Biochemist: Which surface does the binder cover? The target is a HicA-family addiction module toxin from Gammaproteobacteria, and the design is a 94-residue minibinder.

Target: MKKYSNNKDIQKLITNLLRNQWLYTSGRKHGKLHSPEGKRITVPTSPSDRRAYKNFLNDIQKLTR

Starting design: SNKIVDEIYEEIDEIFADIEEILELLDEPDDEVISKVKPINRVVRKVANRAIRLVSKGKLSKNSAKRIVRRAGRKAKRVVKKIVLAKLAALNHQ

The two are predicted to dock like this:
Amino acid sequence: MKKYSNNKDIQKLITNLLRNQWLYTSGRKHGKLHSPEGKRITVPTSPSDRRAYKNFLNDIQKLTR
Amino acid sequence: SNKIVDEIYEEIDEIFADIEEILELLDEPDDEVISKVKPINRVVRKVANRAIRLVSKGKLSKNSAKRIVRRAGRKAKRVVKKIVLAKLAALNHQ
């Protein structure tokens, strides 16, 4: 199974998004998630960057309501 | 029960990973490419969901469902490869 994140909860979230009309693309530094409506969300690369993870989860939550 | 559904979803996860690998040939695909790939992945999801429903009703075996989903995946990958190759050709003519 392709690994998008070292965080198990984030990995499960991403896999679920991809099953629900989201698309993943690689970048030079970060992967990106593309929402059904065309929003781009950067996937955090470092598990120690708590601010990036918090922003990522907030962005996903807003787009999946 | 739920094990069969998980196995079919694991098949589409693998198909999507393969499509993502094809897209890496473009480095960072633009919105045009992304908008063309999304409906291709949507067809794969629709095929998988229909196969799951038929298995749950006893109208389709697990092995037949996997074959149907893998066939849809092969078709999807061929279409994505054509899109990527056409984009690469267009970029080389700039």

Structural biologist: It covers the target's N-terminal loop at K2 and Y4, a helix at L18 and R19, and neighboring strands and loops bearing L23 to R28, H34 and R40. Two binder helices and their connecting loop make the contacts. All structures and outcomes here are model predictions, and experiments might show something different.

Biochemist: Step 1 is L23K, in the binder's first helix. What happens?

Structural biologist: The leucine only grazes target L23 and T25, yet the change is predicted to be severely damaging. The variant has no reliable pose, so its contacts are unknown. Perhaps a charge is poorly suited beside the target's leucine. The starting design remains the baseline.

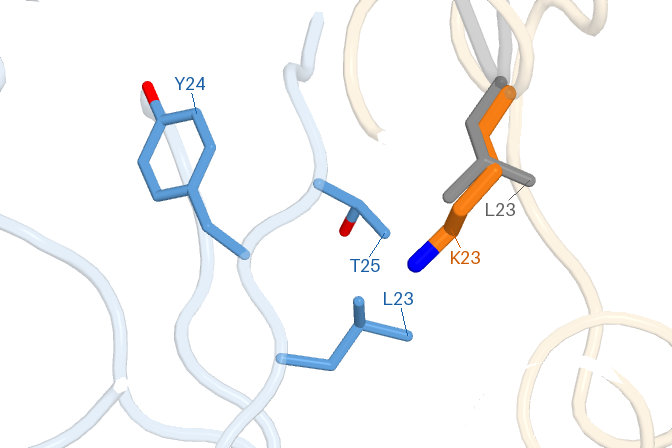
L23K overlaid on the earlier pose near target L23, Y24 and T25, with the old side chain gray, the new one orange and target residues blue. Dashes in these pictures mark polar contacts in a single prediction; only those that persist from model to model count as bonds in the text.

Biochemist: What about E20D+P29G?

Structural biologist: Binder E20, in helix 1, forms a salt bridge with target K2, hydrogen-bonds to Y4 and rests against Y4 and Y24. The loop's P29 lies on target T25. The pair comes out far behind in the prediction, with no dependable placement. A shorter acid or a looser loop could be responsible.

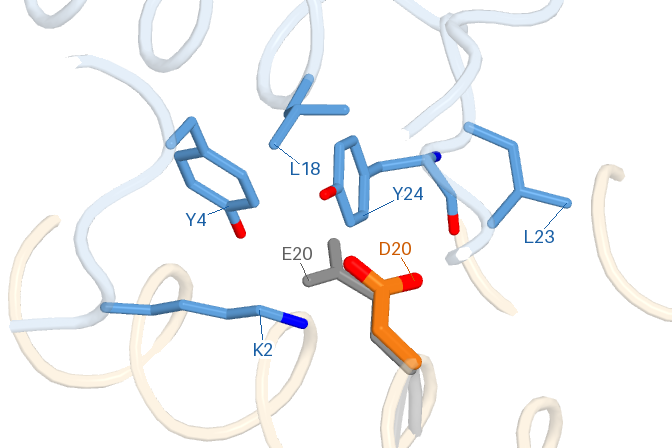
E20D overlaid on the earlier pose, near target K2, Y4 and Y24.

Biochemist: And E14Y+D27G?

Structural biologist: E14 in helix 1 has no lasting target contact, while D27 in the loop pairs with target R28. Together the changes are predicted to improve binding, and both enter the baseline. Y14 lies against target M1, and the glycine brushes target S26. Added nonpolar contact or a more adaptable loop may outweigh the lost salt bridge, but neither change is tested alone.

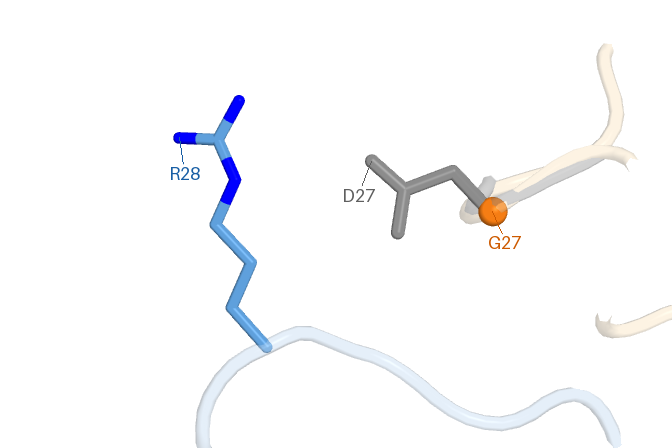
D27G beside target R28.

Biochemist: Step 4 is E20A. How does it fare?

Structural biologist: The glutamate still engages target K2, Y4 and Y24. Replacing it is computed to be favorable, so A20 is carried forward. Alanine touches target K2, and binder I12, D13 and A17 gain contacts with target R19, T15 and M1 respectively, although E24 loses its hydrogen bond to target S26. A small, neutral residue probably lets helix 1 settle more snugly.

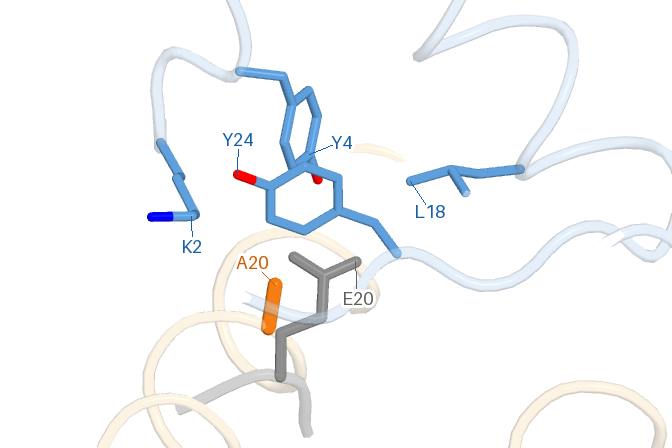
E20A among target K2, Y4, L18 and Y24.

Biochemist: What does E24Y do, a turn further along?

Structural biologist: In this baseline, E24 forms a salt bridge with target K2 and leans on S26. Tyrosine is predicted to weaken binding greatly. It reaches target S26 and G27, but the charge pair disappears, as do contacts from binder I12 and A17. That salt bridge may hold the helix in position.

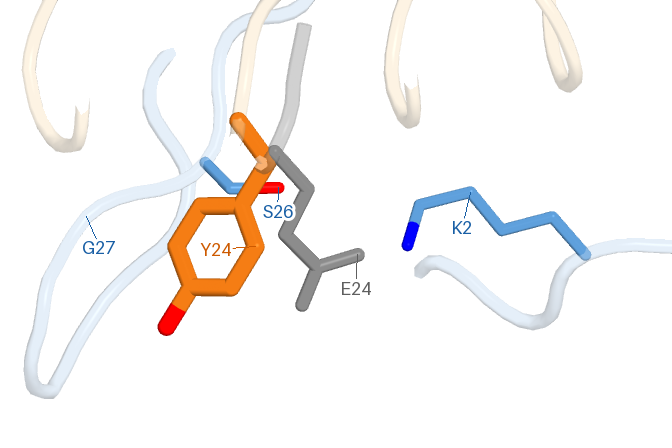
E24Y near target K2, S26 and G27.

Biochemist: How about L23F in the binder?

Structural biologist: The leucine now skims target Y24 and T25. Phenylalanine comes out behind in the prediction. Its ring presses on target L23 and T25, while binder V37 loses target L23 and E24 loses target S26. The extra bulk seems to displace existing contacts.

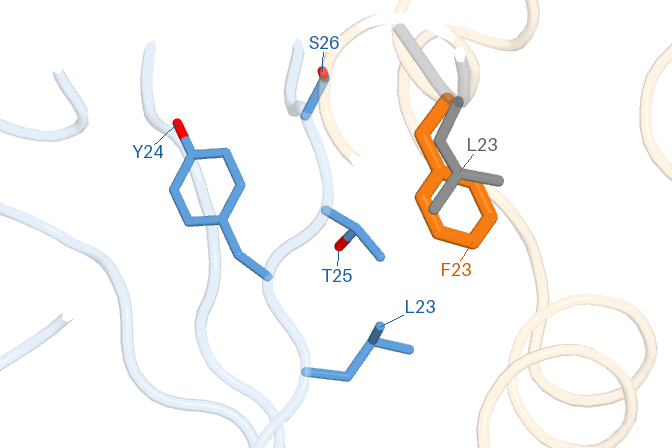
L23F beside target L23, Y24, T25 and S26.

Biochemist: And E21L?

Structural biologist: E21, in helix 1, lies against target K2. Leucine is predicted to be tolerated, with essentially no difference, so the baseline stays. It touches the same lysine, suggesting that this contact does not depend on charge.

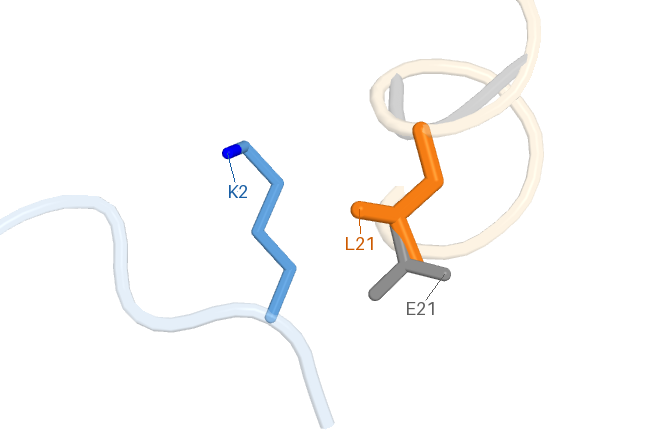
E21L next to target K2.

Biochemist: Step 8 is N41G, in helix 2. What follows?

Structural biologist: The asparagine makes only glancing contact with target L23. Glycine is computed to be unfavorable. It has no steady contact, and binder I12 and I34 lose target R19 and L23 respectively. Glycine tends to destabilize helices, which might explain these distant effects.

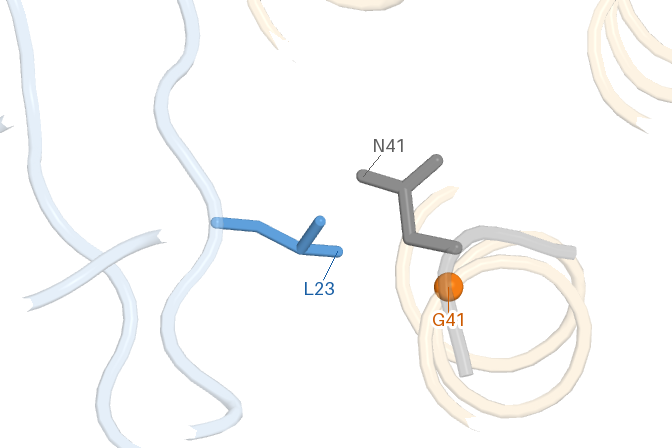
N41G near target L23.

Biochemist: What about I12F+D31E?

Structural biologist: I12 in helix 1 rests on target R19, and D31 in helix 2 pairs with target R40. The combination is predicted to impair binding severely. Yet F12 contacts target L18 and R19, and E31 keeps the salt bridge. The contacts do not explain the result or single out either change.

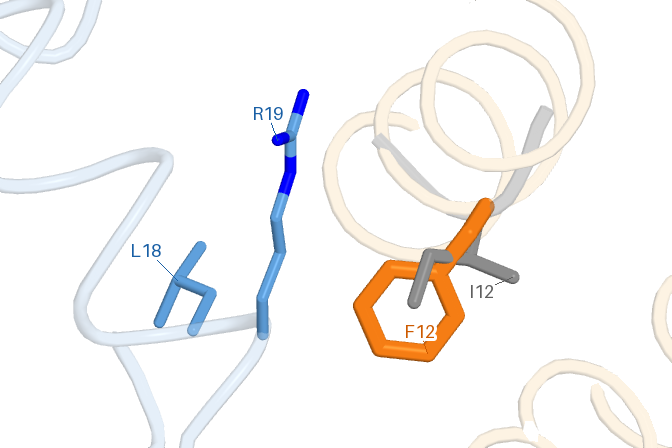
I12F beside target L18 and R19.

Biochemist: And E24L+R45I?

Structural biologist: E24 engages target K2 and S26. R45, in helix 2, hydrogen-bonds to the backbone of target L18 and W22 and lies against Q21. This pair is computed to be highly unfavorable. L24 retains only target S26, and I45 touches target R19. Binder K38 and R42 gain contacts, while I12 and A17 lose some. Nonpolar side chains cannot replace the salt bridge or those hydrogen bonds, and either loss could matter.

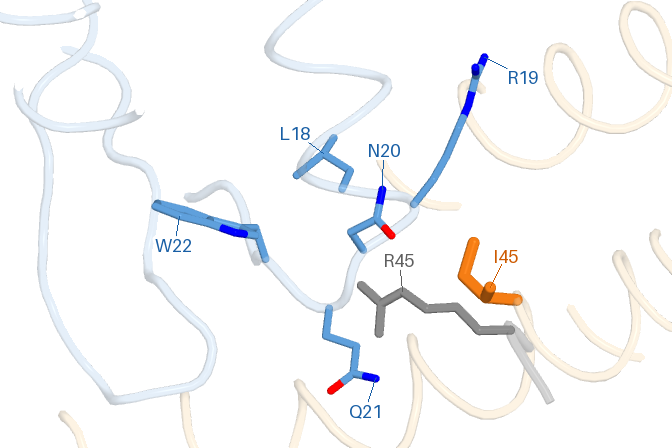
R45I near target L18, R19, Q21 and W22.

Biochemist: Step 11 is E28H, in the connecting loop. How does that go?

Structural biologist: The glutamate sits against target G27. Histidine is predicted to weaken binding. It only brushes target S26, G27 and K32. An acid may better suit this region, given the target's positive R28 and K32, although E28 shows no salt bridge.

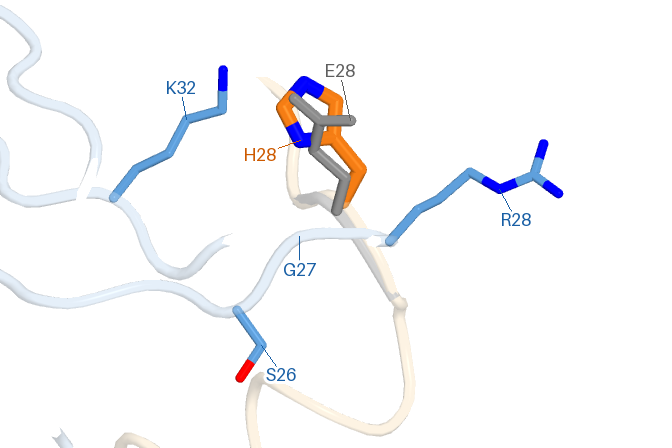
E28H near target S26, G27, R28 and K32.

Biochemist: What does A17Y do?

Structural biologist: A17, in helix 1, nestles against target M1 and K2, and its backbone hydrogen-bonds to Y4. Tyrosine comes out far behind in the prediction. It contacts target K2, K3 and Y4 and adds a hydrogen bond to the K3 backbone. However, binder A20 and E24 lose target K2, and I12 loses target R19. The large ring probably disturbs how the helix sits.

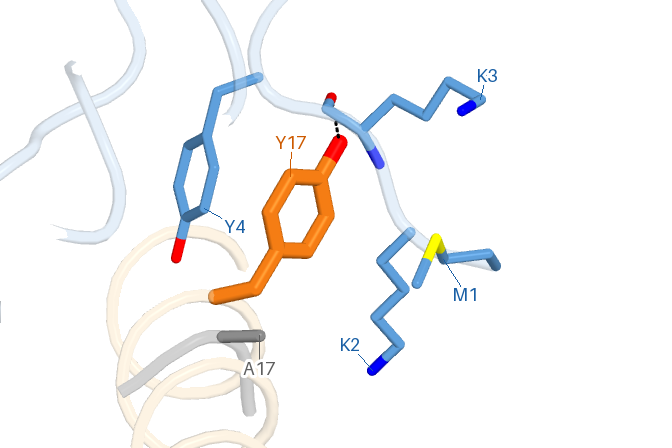
A17Y among target M1, K2, K3 and Y4.

Biochemist: And E24R?

Structural biologist: This replaces the acid that pairs with target K2 and touches S26. It is predicted to be very damaging. Arginine keeps only S26, and binder I12, A17 and A20 lose contacts. Repulsion may contribute, but tyrosine, leucine and arginine all forfeit the same salt bridge, which points to a need for negative charge here.

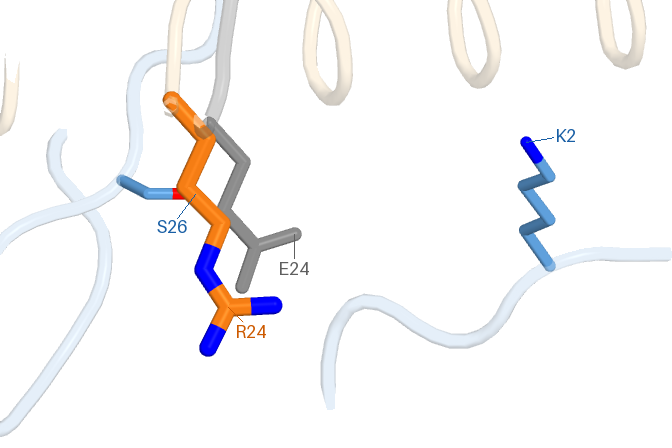
E24R beside target K2 and S26.

Biochemist: How about Y9D+E28R?

Structural biologist: Y9 in helix 1 lies on target R19, and E28 on target G27. The changes are computed to be strongly unfavorable, and no trustworthy pose emerges. Losing the aromatic contact or bringing arginine near the target's basic residues could each contribute.

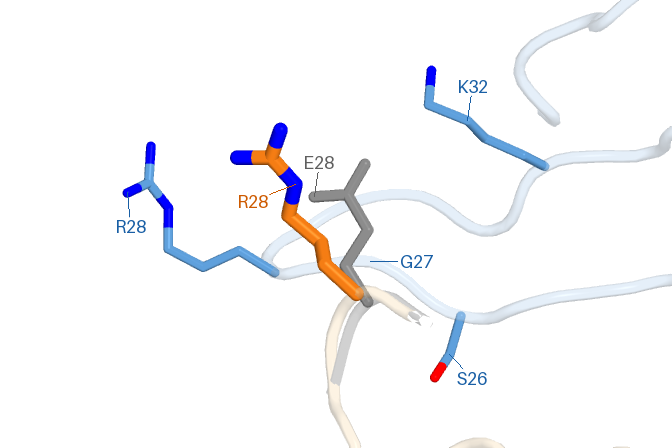
E28R overlaid on the earlier pose, near target G27, R28 and K32.

Biochemist: Step 15 is I12D. What happens there?

Structural biologist: The isoleucine rests against target R19. Aspartate is predicted to impair binding greatly. Despite the nearby arginine, it forms no lasting target contact. The position probably needs nonpolar packing, perhaps within the binder too.

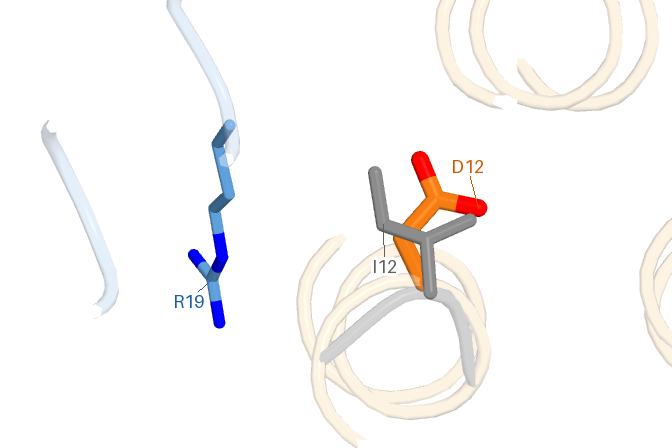
I12D near target R19.

Biochemist: And K38N?

Structural biologist: K38, in helix 2, hydrogen-bonds to the backbone of target S35. Asparagine comes out about level in the prediction, and the baseline stays. It grazes target L23, which binder V37 no longer contacts. The lost hydrogen bond therefore seems dispensable.

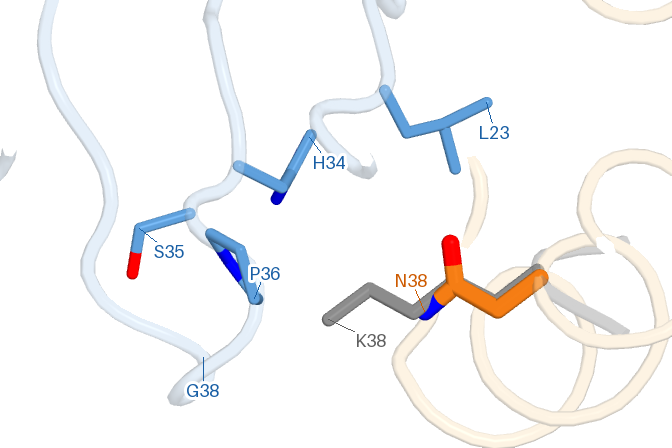
K38N near target L23, H34 and S35.

Biochemist: Which design is best overall?

Structural biologist: The one carrying E14Y+E20A+D27G, which together are predicted to strengthen binding greatly over the start, with a confidently modelled interface.

Final design: SNKIVDEIYEEIDYIFADIAEILELLGEPDDEVISKVKPINRVVRKVANRAIRLVSKGKLSKNSAKRIVRRAGRKAKRVVKKIVLAKLAALNHQ

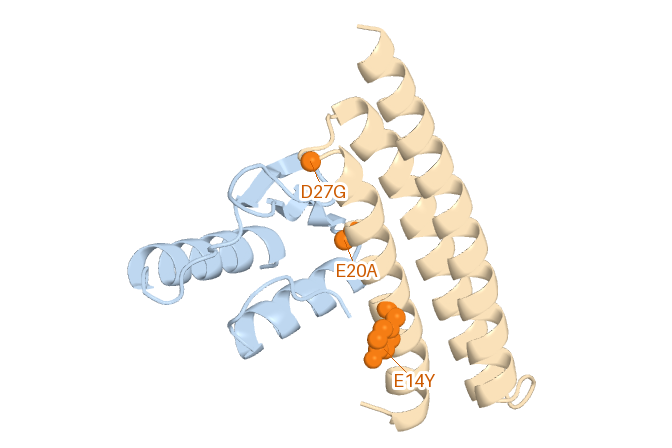
The final complex, with the target pale blue, the binder pale orange and side chains that differ from the start as orange spheres.

Biochemist: So what does this target want from a binder?

Structural biologist: The predictions favor a closely seated first helix, with small residues at 17 and 20 against the target's N-terminal loop, an acid at 24 for target K2, and medium-sized nonpolar residues at 12 and 23. They also favor glutamate at 28 and the combination of Y14 with G27 in the binder.

The modelled interface further uses binder Y9 and D13 at target R19, F16 at target L18, I34 at target L23, D31 at target R40, and R45 at the target backbone, though none is changed alone. Binder positions 21 and 38 appear more forgiving.

The predictions argue against bulky rings at 17, 23 or 24, lysine at 23, arginine at 24, aspartate at 12 and glycine at 41. A larger side chain can gain local contacts while costing others along the helix, so each change needs judging across the whole interface.